Sigma-70 family RNA polymerase sigma factor (Terrabacteria group) and a nanobody: point changes at the interface, one mutant at a time

The target is a Sigma-70 family RNA polymerase sigma factor from the Terrabacteria group, possibly a single domain of it.

Target sequence: MEDTELVERTKQGDVNAYAELVARYQEVAFRVAYQIAGLEADAEEAAQEAFIKAYYALGRFRPGAPWRPWLLRIVANEARNRRSASARRTGLALRAAEARASGDTALSPEVLVQARAQRAELLDAIHQLAEPDQLALTYRYFLDLSEEEMAAALDCARGTVKSRLSRALGRLREVMGVVQHG

Starting nanobody, numbered sequentially along the chain: DVQLVESGGGLVNPGGSLRLSCAASGRFIIFSSMGWFRQAPGKEREFVVAINWIGRTYDAVSLEGRFTISRDNAKNTVYLQINSLRPEDTAVYYCASLNSSRPSFKDEDNRKLYWGQGTLVTVSS

Every effect described here rests on how a structure prediction model scores the interface, so structures and outcomes alike are computed, not measured.

1. The first mutant is F28->W, in CDR1. In the parent sequence, F28 rests against V15 and Y55, both on target helices. The change is strongly disfavored by the calculation, and the parent sequence stays. The model finds no placement of W28 that it trusts, so there are no new contacts to read. Tryptophan is bulkier than phenylalanine, and crowding is a possible reason.

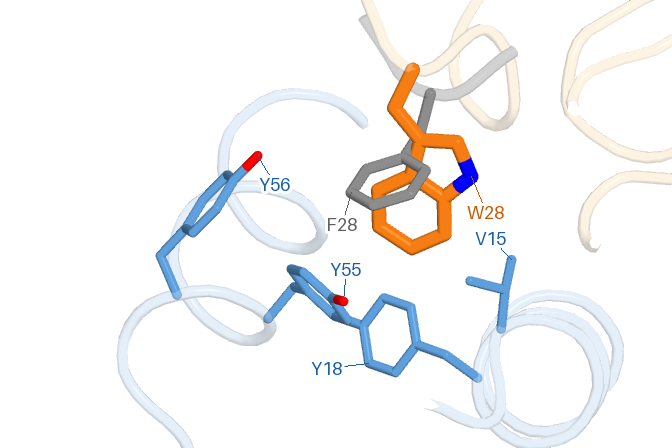
Close-up of F28->W, with the old side chain in gray, the new one in orange and target residues V15, Y18, Y55 and Y56 in blue. Only one of the repeated predictions is pictured each time, with dashes for its possible hydrogen bonds; the text counts only contacts that most of the models share.

2. This mutant combines R27->K (CDR1), I54->L (CDR2) and S101->P (CDR3). R27 only grazes the target's Q48 and I52. I54 sits against Q26. S101 lies against E44 and Q48, and its backbone hydrogen-bonds to Q48. Together the changes come out behind in the prediction, and the parent sequence is kept. The new pose is too uncertain to interpret, and the three effects can't be separated. Proline's restricted backbone may cost the hydrogen bond at 101, but that is only a guess.

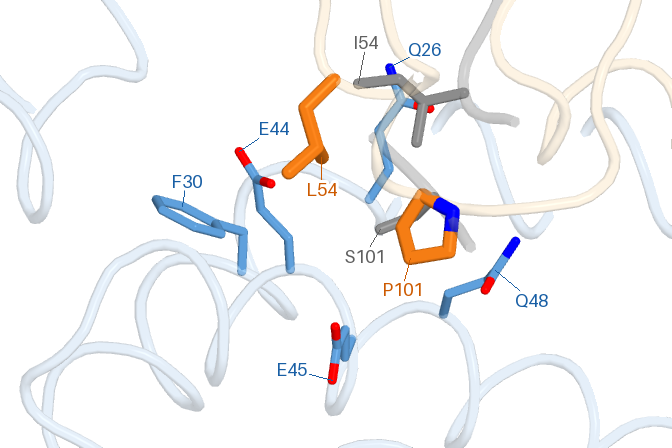
Close-up of S101->P and I54->L, with target residues Q26, F30, E44, E45 and Q48.

3. Next come I30->V (CDR1) and W53->K (CDR2). I30 makes light contact with V15, Y18 and A19, while W53 covers V22, A47, Q48 and F51 on the target. The pair is computed to be highly unfavorable, so the parent sequence stands. Again there is no reliable pose. Swapping a large aromatic for a charged lysine over a largely nonpolar patch probably hurts, though the valine could contribute too.

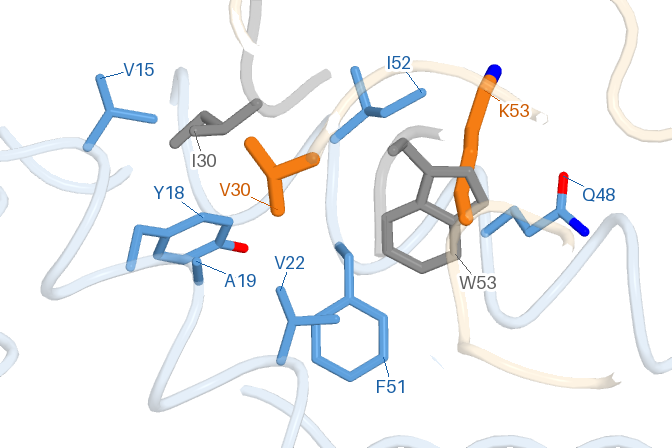
Close-up of W53->K and I30->V, with target residues V15, Y18, A19, V22, Q48, F51 and I52.

4. I54->R is a single change in CDR2, where I54 touches only the target's Q26. It is favored by the calculation and becomes the new parent sequence. R54 keeps Q26 and adds a hydrogen bond to it, reaches F30, and forms salt bridges with E27 and E44. The pose shifts, and W53 also gains contact with Q26 and a hydrogen bond to E44. The likely reason is charge: a positive side chain now faces acidic target residues.

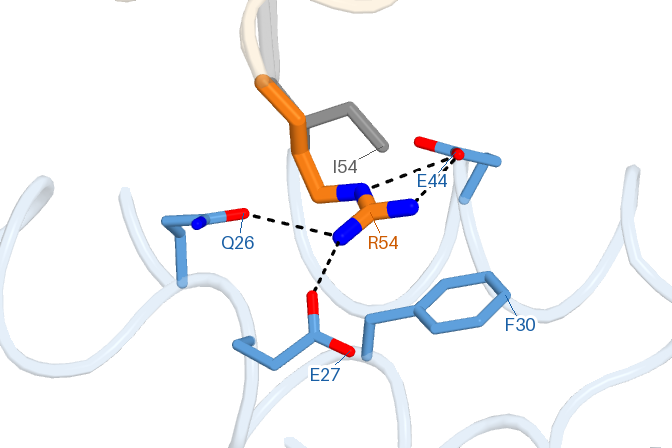
Close-up of I54->R, the old binder laid onto the new pose, with target residues Q26, E27, F30 and E44.

5. F28->Y revisits the CDR1 residue that rests on the target's V15 and Y55. The prediction barely moves, and the parent sequence is retained. Y28 touches the same two residues in a slightly shifted pose. Tyrosine keeps the aromatic ring, and its added hydroxyl finds no partner, which fits a neutral result.

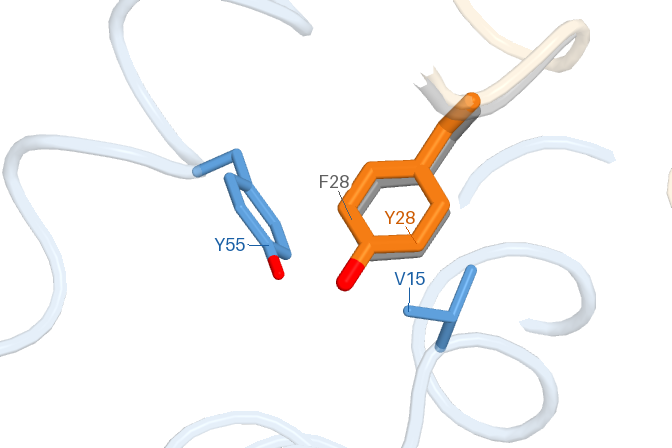
Close-up of F28->Y, with target residues V15 and Y55.

6. Two CDR1 changes arrive together, F28->L + F31->L. F28 still contacts V15 and Y55. F31 sits among Y18, I52 and Y55, with a backbone hydrogen bond to Q48. This mutant comes out ahead in the prediction and is the new parent sequence. L28 now meets Y18, I52, Y55 and Y56. L31 reaches V22, F51 and I52 and keeps its backbone bond to Q48. The pose shifts, bringing R27 against Y56 and I30 against A19. Leucine is nonpolar and more compact than phenylalanine, which may let both residues settle among these helices, but neither gets the credit alone.

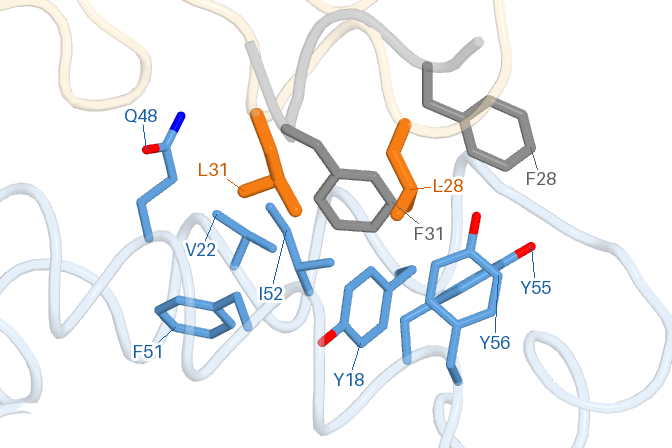
Close-up of F31->L and F28->L, with target residues Y18, V22, Q48, F51, I52, Y55 and Y56.

7. Here the changes are I30->F (CDR1) + L98->E + S101->G (both CDR3). I30 touches the target's A19 and V22, whereas L98 and S101 have no stable contact in the current pose. The modelled interaction gets much stronger, and this triple mutant becomes the parent sequence. F30 holds A19 and V22 and adds Y18. G101 forms a backbone hydrogen bond to E45. E98 still touches nothing. With the shifted pose, R27 also reaches Y55, N99 hydrogen-bonds to Q48, and R102 leans on A41. The larger nonpolar surface of F30 is a plausible contributor, but the three changes aren't tested apart.

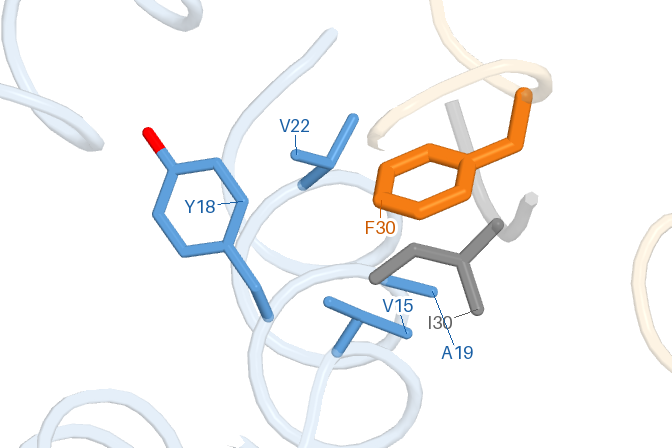
Close-up of I30->F, with target residues V15, Y18, A19 and V22.

8. L28->V + F30->V shortens two CDR1 side chains. L28 touches Y18, Y55 and Y56; F30 touches Y18, A19 and V22. The pair is predicted to diminish binding, and the parent sequence remains. V28 contacts only V15, and V30 loses Y18. R27 also lets go of Y55 and Y56, while R102 picks up E45. Less nonpolar surface against the target's tyrosines is the likely reason, shared between the two positions.

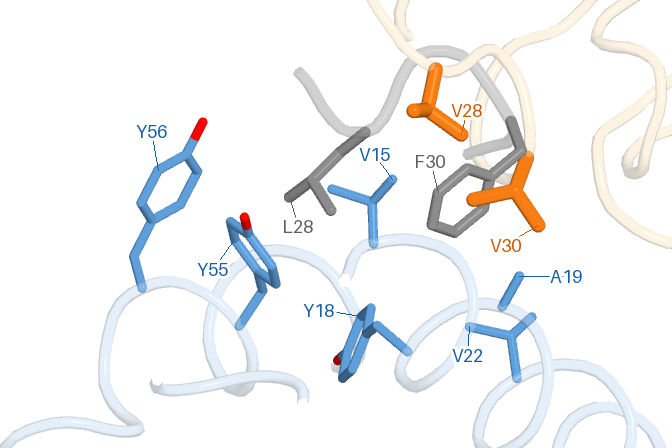
Close-up of F30->V and L28->V, with target residues V15, Y18, A19, V22, Y55 and Y56.

9. This mutant carries L28->P (CDR1), K106->V and R111->G (both CDR3). L28 makes the tyrosine contacts just described, K106 rests on T90 in a target loop, and R111 forms a salt bridge with E45 although the like-charged R82 is close by. The calculation strongly disfavors the set, so the parent sequence carries on. P28 meets V15 and Y55, while V106 and G111 make no lasting contact. L31 trades V22 and I52 for Y18 and Y55. Losing the salt bridge to E45 probably matters, but the shares can't be divided.

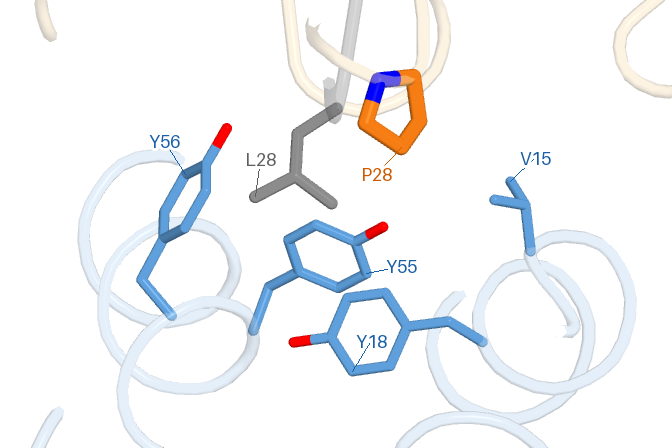
Close-up of L28->P, with target residues V15, Y18, Y55 and Y56.

10. S104->D introduces a negative charge in CDR3, where S104 merely brushes the target's L92. The computed effect is essentially nil, and the parent sequence stays. D104 has no stable contact. W53 gains a hydrogen bond to E44, and R111 is no longer close to R82, yet neither shift registers in the outcome. A position with so little contact probably has little influence.

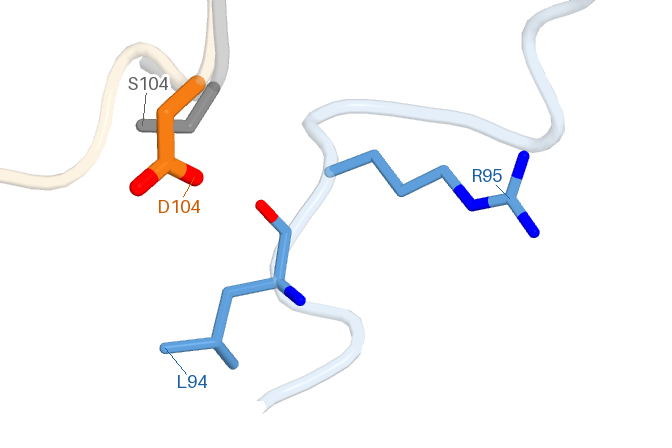
Close-up of S104->D, the old binder laid onto the new pose, with target residues L94 and R95.

11. The changes are L31->T (CDR1), D59->W (CDR2) and G101->H (CDR3). L31 touches V22, F51 and I52 and has its backbone bond to Q48. D59 pairs with R95 through a salt bridge and a backbone hydrogen bond. G101 has its backbone bond to E45. The combination is predicted to diminish binding greatly, and the parent sequence is kept. T31 retains only the backbone bond. W59 moves to R100, A101 and S102, and H101 gains several contacts around A41, E44, E45 and Q48. Those gains don't compensate, perhaps because nonpolar contact at 31 and the charge pair at 59 are both lost.

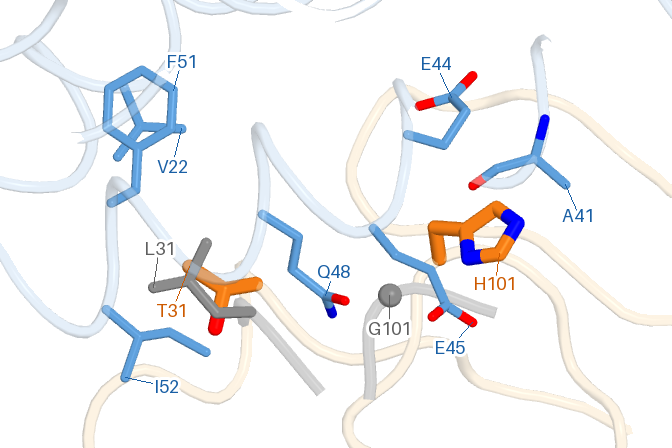
Close-up of G101->H and L31->T, with target residues V22, A41, E44, E45, Q48, F51 and I52.

12. G101->P tests that CDR3 position alone, starting from the glycine's backbone hydrogen bond to E45. The modelled interaction gets much weaker, so the parent sequence holds. P101 touches E44, E45 and Q48, but the backbone bond is gone, as are N99's bond to Q48 and R27's contact with Y55. Proline is rigid and has less backbone hydrogen-bonding capacity than glycine, a likely reason for the drop.

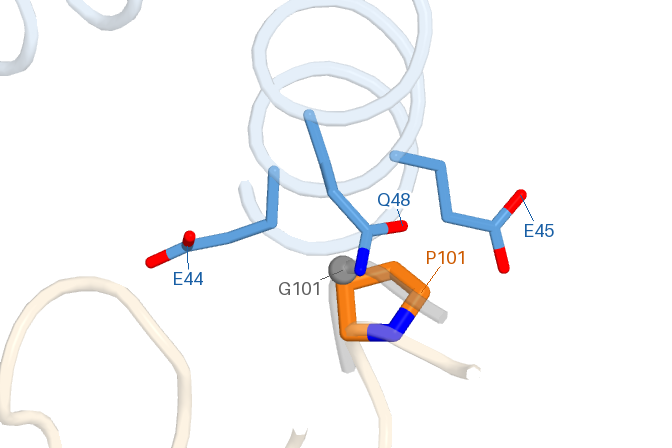
Close-up of G101->P, with target residues E44, E45 and Q48.

13. L31->Y is also a single change, at the CDR1 leucine that touches V22, F51 and I52. It falls far behind in the prediction, and the parent sequence is unchanged. Y31 keeps the backbone bond to Q48 and contact with I52, but loses V22 and F51. Nearby, R27 leaves Y55 and Y56, and L28 exchanges Y18 for V15. Tyrosine is larger and more polar than leucine, which probably suits this nonpolar spot poorly.

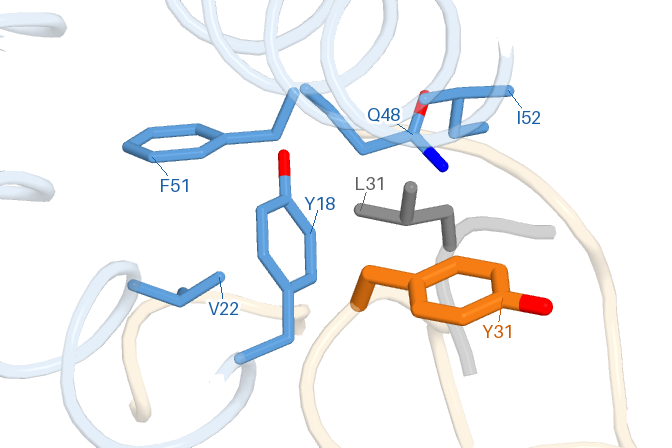
Close-up of L31->Y, with target residues Y18, V22, Q48, F51 and I52.

14. R54->L (CDR2) is paired with S104->A (CDR3). R54 contacts Q26 and F30 and forms salt bridges with E27 and E44; S104 only brushes L92. The outcome is a near tie, and the parent sequence stays. L54 keeps Q26 and F30 but no charge pairing. Meanwhile R56 and R102 form salt bridges with E44, and Y58 hydrogen-bonds to it. Those replacement contacts may offset the lost charge.

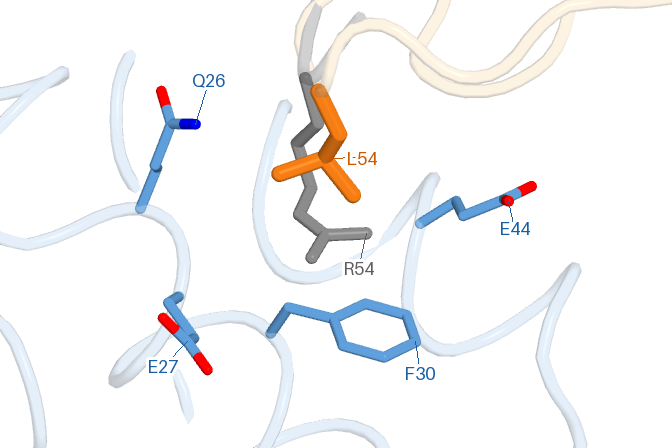
Close-up of R54->L, with target residues Q26, E27, F30 and E44.

15. N99->K + S100->T alters two neighbors in CDR3. N99 hydrogen-bonds to the target's Q48, and S100 lightly touches E45 and Q48. The pair is computed to be unfavorable, and the parent sequence is retained. K99 finds no stable partner, while T100 reaches I52. G101's backbone bond to E45, R102's contact with A41 and R111's salt bridge with E45 all disappear. Losing these polar contacts is the likely reason, though the two changes can't be separated.

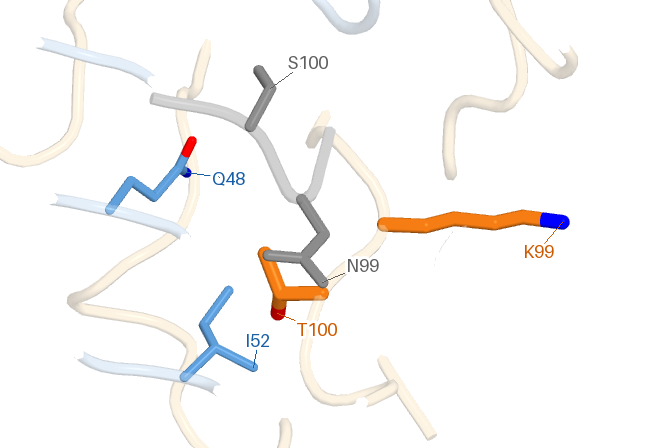
Close-up of S100->T and N99->K, the old binder laid onto the new pose, with target residues Q48 and I52.

The overall best is therefore the mutant from paragraph 7, which carries F28->L, I30->F, F31->L, I54->R, L98->E and S101->G and is predicted to be far better than the starting nanobody.

Final sequence: DVQLVESGGGLVNPGGSLRLSCAASGRLIFLSSMGWFRQAPGKEREFVVAINWRGRTYDAVSLEGRFTISRDNAKNTVYLQINSLRPEDTAVYYCASENSGRPSFKDEDNRKLYWGQGTLVTVSS

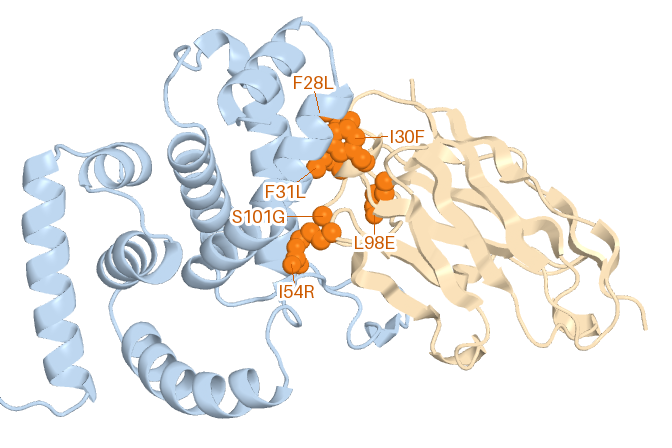
The whole final complex, with the target in pale blue, the binder in pale orange and the side chains that differ from the start as orange spheres.

What does this target want from a binder? The predictions favor a nonpolar CDR1 surface against its helices. Position 31 has the clearest preference: leucine, touching V22, F51 and I52, with tyrosine strongly disfavored on its own. Leucine at 28 and phenylalanine at 30 look good beside Y18 and its neighbors, but their gains came in combinations. Tryptophan at 28 is best avoided. W53 covers V22, A47 and F51, and a lysine there looks risky, though it was tried only alongside another change.

Around the acidic residues E27, E40, E44 and E45, the predictions favor positive or hydrogen-bonding side chains. R54 helped when it replaced isoleucine, yet leucine later did about as well alongside a change at 104, so that arginine seems useful rather than essential. R56 and R111 pair with E40 and E45, and D59 answers the target's own R95; it seems prudent to keep all three, although 59 and 111 were changed only in groups and 56 never. In CDR3, keep glycine at 101 and avoid proline there, and leave N99 and S100 alone. Position 104 appears tolerant.